The surface to be covered is a strand near the N-terminus of an ArsR family transcriptional regulator from Thermoprotei, along with the neighbouring helices and loops. The binder is an 88-residue minibinder. Nothing here is measured in a lab: structures and outcomes alike are computed.

Target: MSQQQKQTKELRIVTRPVITIDSIRNDEFKIRLLYIIKHLESISEKALINLVYLLQTEAKVKFKYSFTTIGGVPFSKQLKDDIDILLYLGLVETDAVTRRLKLTSSGLEFLEKNPLNPEELNTLISSIDGLKSKVSAIEAEIDLTTKRVRGMRR

Starting binder: SRERLRRVLEEFLRENRGRRFSASEVKAYLLRYLGDFKVENYRVPFLAVSGIETEITASKGYPLDEFLDAIARTLSKYRIGDVTVSVQ

Each candidate is built on the best design so far, the incumbent, and compared with it. The first incumbent is the starting binder, which cannot be placed on the target with any confidence.

With A58F in place, the binder is predicted to bind the target worse. The swap puts a large aromatic ring on the binder's second strand, but neither version docks reliably, so there are no contacts to explain the drop.

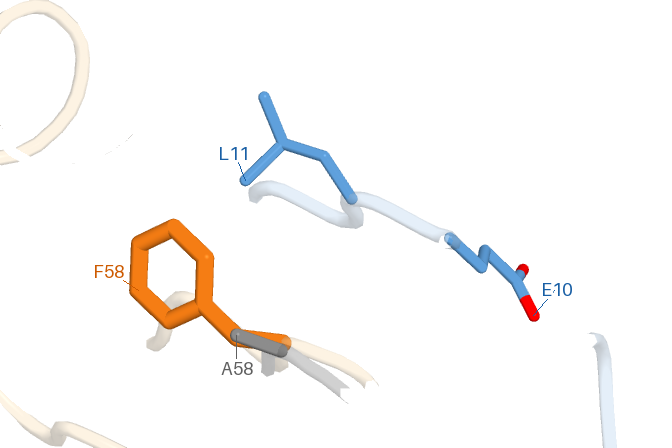
A58F near target E10 and L11, with the old side chain in gray, the new one in orange and target residues in blue. Only one of the repeated predictions is pictured each time, with dashes for its possible hydrogen bonds; only those that persist from model to model count as bonds in the text.

In this model, S24E/V39P appears to leave the binder worse at binding. It adds a negative charge to the second helix and a proline to a loop. The placement stays uncertain, and the two effects cannot be separated.

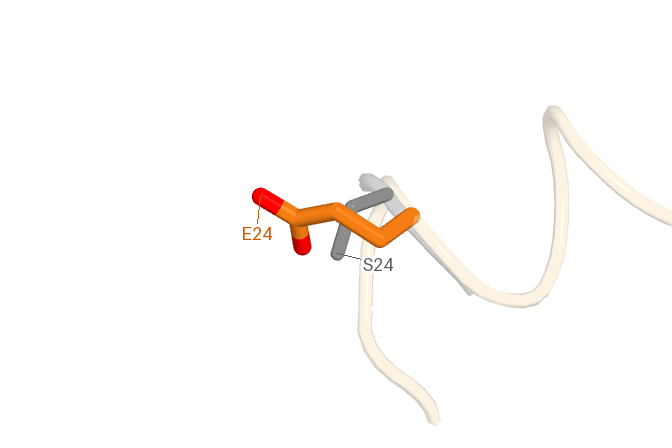
S24E, with no target residue near enough to draw.

For T54S/A58S, predicted affinity is compromised. Both second-strand positions become serine, one losing a methyl group and the other gaining a hydroxyl. Again no dependable binding mode emerges, and the starting binder stays.

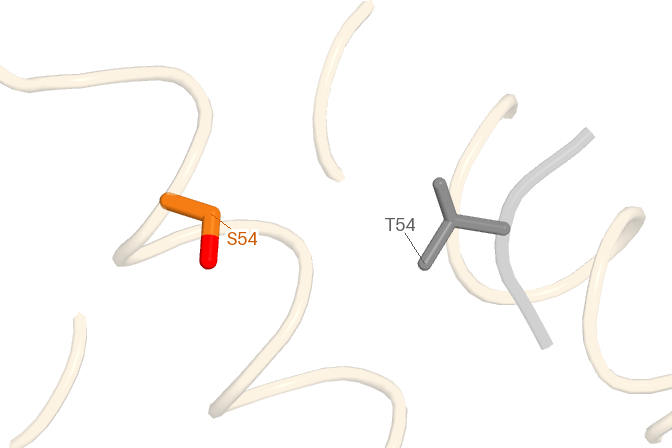
T54S, with no target residue within drawing range.

The expected effect of R19E/E55V on affinity is strongly beneficial. The binder now docks in a defined way, with V55 on its second strand making a backbone hydrogen bond to the backbone of target V14. E19, in a loop, has no consistent partner on the target.

Valine favors strand conformations, so it may help the binder pair edge to edge with the target's strand. That is an inference, since the charge reversal at position 19 could matter too. Both swaps carry forward in the new incumbent.

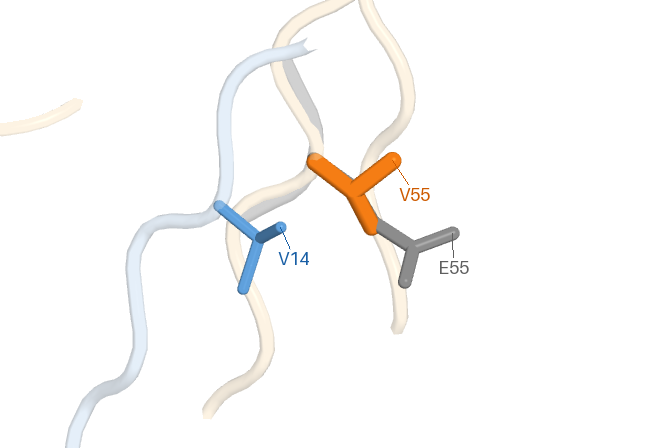
E55V beside target V14.

The modelled interface for E53Q/T57Y is far worse than the incumbent's. Both strand positions keep their backbone bonds, 53 to target R16 and 57 to target R12, and the tyrosine also lies against target R12 and V14. Elsewhere, binder I52 reaches target I19 while binder E15 leaves target R153. These shifts do not readily explain so large a drop, but they show that added packing is no guarantee of a better design.

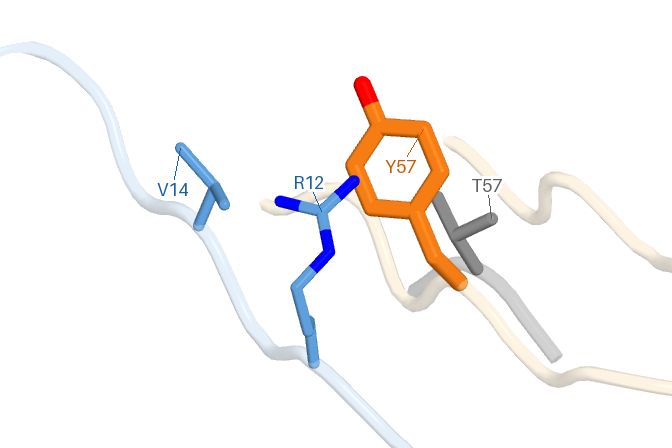
T57Y with target R12 and V14.

The R73E change is predicted to hurt binding badly. R73, on the binder's third helix, only grazes target I13, and the glutamate makes no lasting contact. Binder E15 and N16 both lose hold of target R153, and binder D82 ends up near the like charge of target D84. The cost may therefore be indirect, through a shift in how the binder sits.

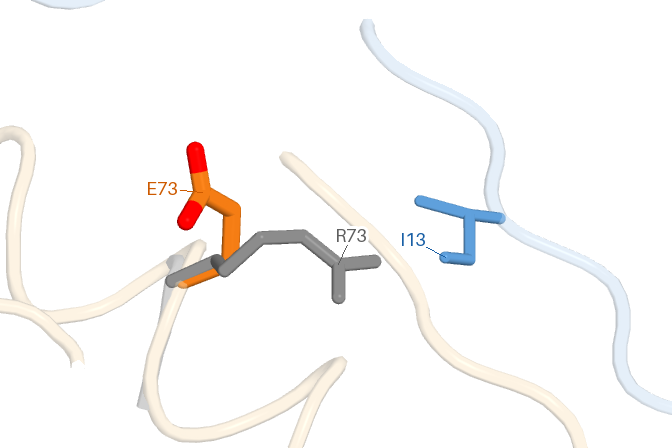
R73E and target I13.

With E15D/F21L in place, the binder is expected to bind less well. Shortening E15 in the first helix removes its contact with target R153. Loop residue F21 rests on target R99 and M152, whereas leucine reaches only R99. Binder F12 and Y29 also lose M152, and binder N16 loses its hydrogen bond to R153, suggesting a looser grip on the target's C-terminal tail.

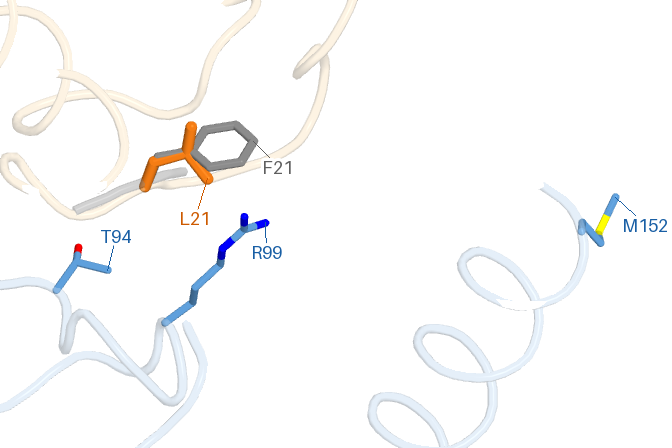
F21L among target T94, R99 and M152.

In this model, Y78H appears to make the binder better at binding. The loop tyrosine only brushes target D84 and Y88, while histidine both packs against Y88 and hydrogen bonds to it. A smaller ring that still offers polar atoms seems to fit this spot.

Binder I52 and A70 also gain contacts with target I19 and I13, respectively, and binder R20 no longer sits near the like charge of target K80. This candidate becomes the incumbent, carrying R19E/E55V/Y78H.

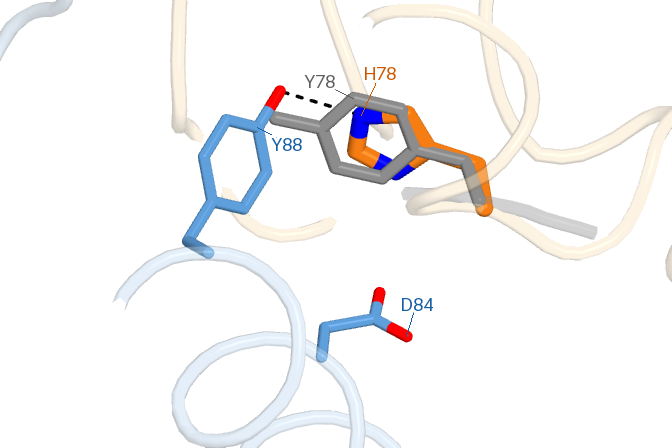
Y78H with target D84 and Y88.

For E19R/V55I, predicted affinity is severely compromised. The restored arginine finds no stable target contact, and isoleucine keeps the backbone bond to target V14. The losses lie elsewhere: binder R20's salt bridge to target D84, and the packing of binder E25 and I52 against target R99 and I19. Either the charge or the extra bulk could be responsible, as positions 19 and 55 again change together.

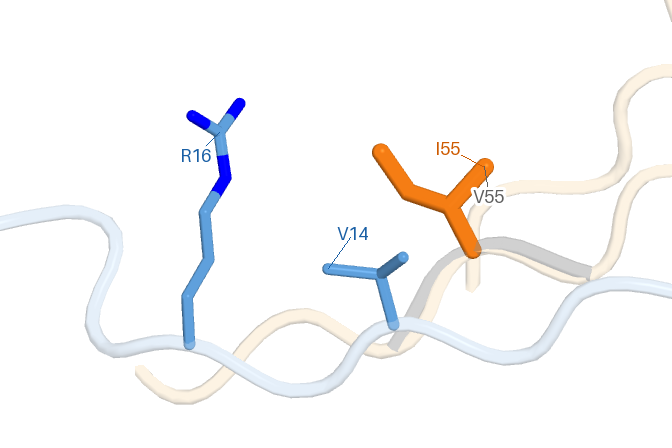
V55I beside target V14 and R16.

The expected effect of S50Y/H78L on affinity is strongly detrimental. In the incumbent, loop residue S50 sits at the fringe of target K77, D81 and D84, and H78 engages target Y88. The candidate has no reliable placement. Leucine's side chain cannot make histidine's hydrogen bond, and tyrosine may crowd that charged patch, but neither swap is tested alone.

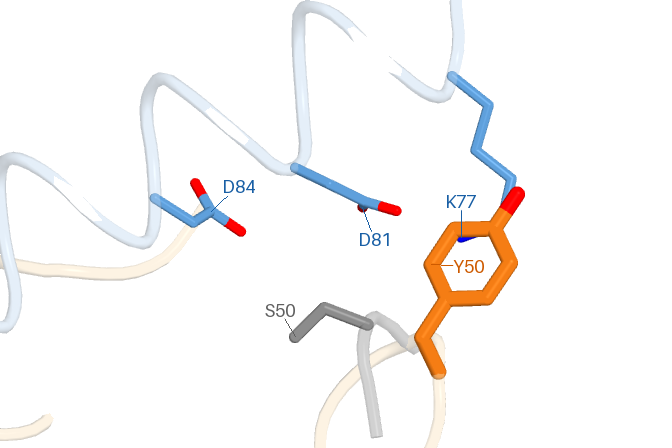
S50Y near target K77, D81 and D84.

The modelled interface for G51A falls far below the incumbent's. This second-strand glycine makes only glancing contact with target R16 and P17, yet one added methyl group leaves the docking uncertain. The position may lack room for a side chain, or need a backbone shape that glycine adopts more easily.

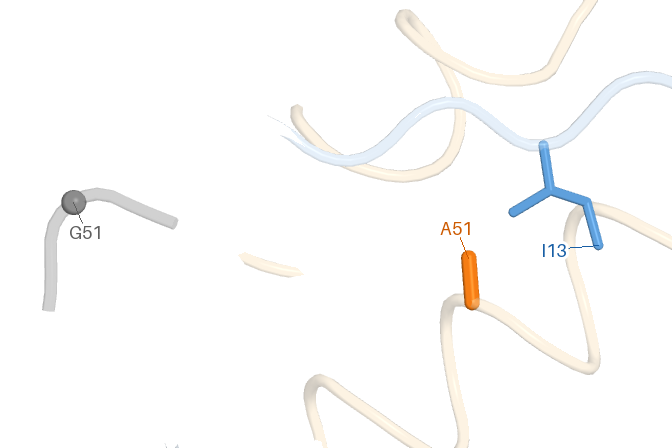
G51A with target I13.

The A58V/Q88N change hurts predicted binding. A58 lightly touches target E10 and L11, and valine packs more fully against L11. The binder's last residue has no steady contact as either glutamine or asparagine. The contacts leave this decline unexplained.

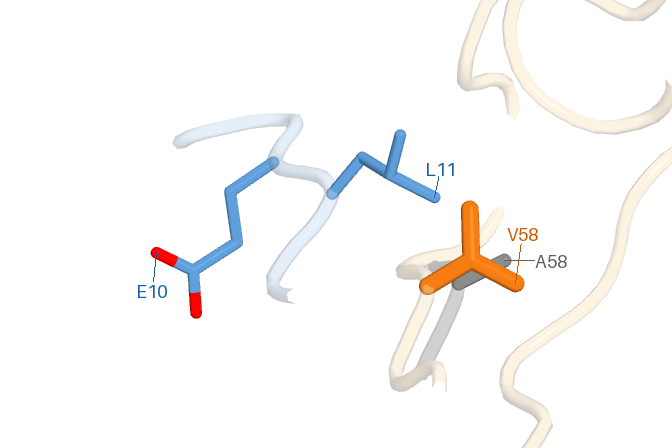
A58V beside target E10 and L11.

With V49P in place, the binder is predicted to bind much worse. Valine and proline alike only skim target K77. Proline restricts the backbone and removes an amide hydrogen, so it may strain the loop leading into the binder's pairing strand.

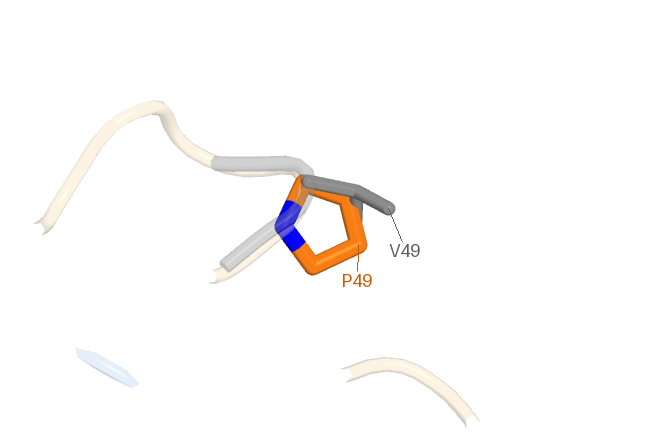
V49P, with no target residue close enough to show.

In this model, K60P/D82L appears to leave the binder far poorer at binding. Of these loop residues, K60 hardly meets target K9, while D82 forms a salt bridge with target K80. The candidate no longer docks convincingly. Leucine cannot keep that bridge, and proline may distort the end of the strand, so either could contribute.

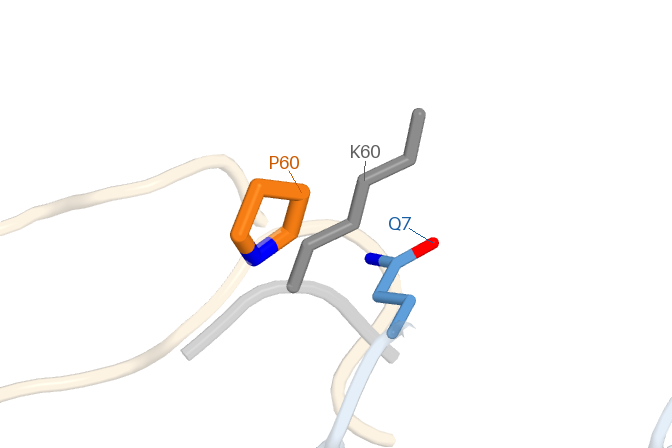
K60P near target Q7.

For R20F/I52T, computed affinity is heavily compromised. Binder R20 reaches from its loop to form salt bridges with target E45 and D84, and strand residue I52 nestles against target I19 and Y88. After the swaps, no trustworthy pose remains. Plausibly both are mismatches, one removing charge from an acidic site and the other putting a hydroxyl into a hydrophobic one.

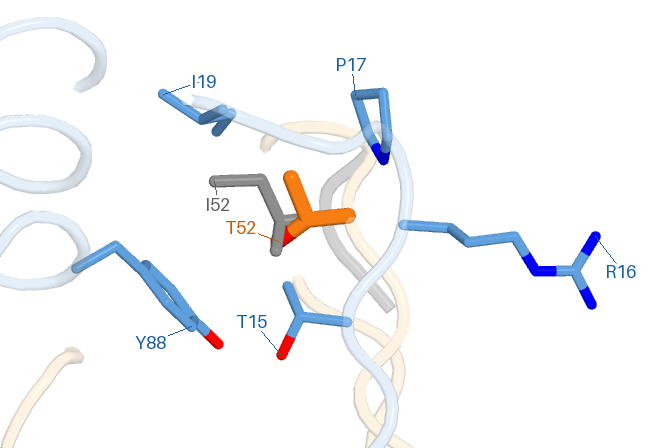
I52T with target T15, R16, P17, I19 and Y88.

The modelled interface for Y62M/F67M is much worse than the incumbent's. Loop residue Y62 lies across target K9, E10 and L11, while F67 in the third helix just reaches L11. With two methionines, the binding mode becomes uncertain. Flexible side chains may be poor substitutes for flat rings, whether against the target or within the binder's fold.

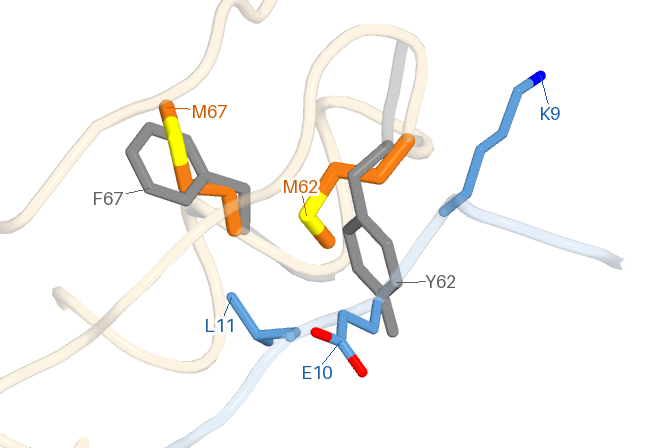
Y62M/F67M near target K9, E10 and L11.

The best design overall is R19E/E55V/Y78H, which has a confidently modelled interface and is predicted to bind far better than the start.

Final binder: SRERLRRVLEEFLRENRGERFSASEVKAYLLRYLGDFKVENYRVPFLAVSGIETVITASKGYPLDEFLDAIARTLSKHRIGDVTVSVQ

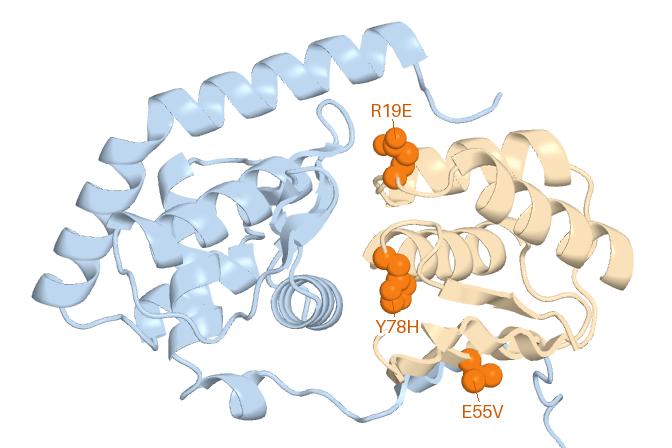
The final complex, with the target in pale blue, the binder in pale orange and the side chains that differ from the start as orange spheres.

The predictions favor a binder that pairs a strand with the target's own: binder E53, V55, T57 and S59 make backbone bonds to target R16, V14, R12 and E10. Valine at 55 does best alongside glutamate at 19, though their contributions are unresolved. Hydrophobic side chains flank this pairing, with binder I52 on target I19 and Y88, and binder I56 on target L11 and I13. Target Y88 also takes hydrogen bonds from binder T54 and from the compact polar ring of H78.

Farther out, the favored design uses aromatics: binder Y62 over the start of the target strand, and F12, F21 and Y29 around target M152. It also matches charges, pairing binder R20 with target E45 and D84, R79 with target E45, E25 with target R99, and D82 with target K80.

The single swaps argue against enlarging binder G51, placing proline at 49 or reversing the charge at 73, and no candidate that replaces A58 comes out ahead. The paired swaps suggest, less directly, that the salt bridges and aromatic contacts are best left intact.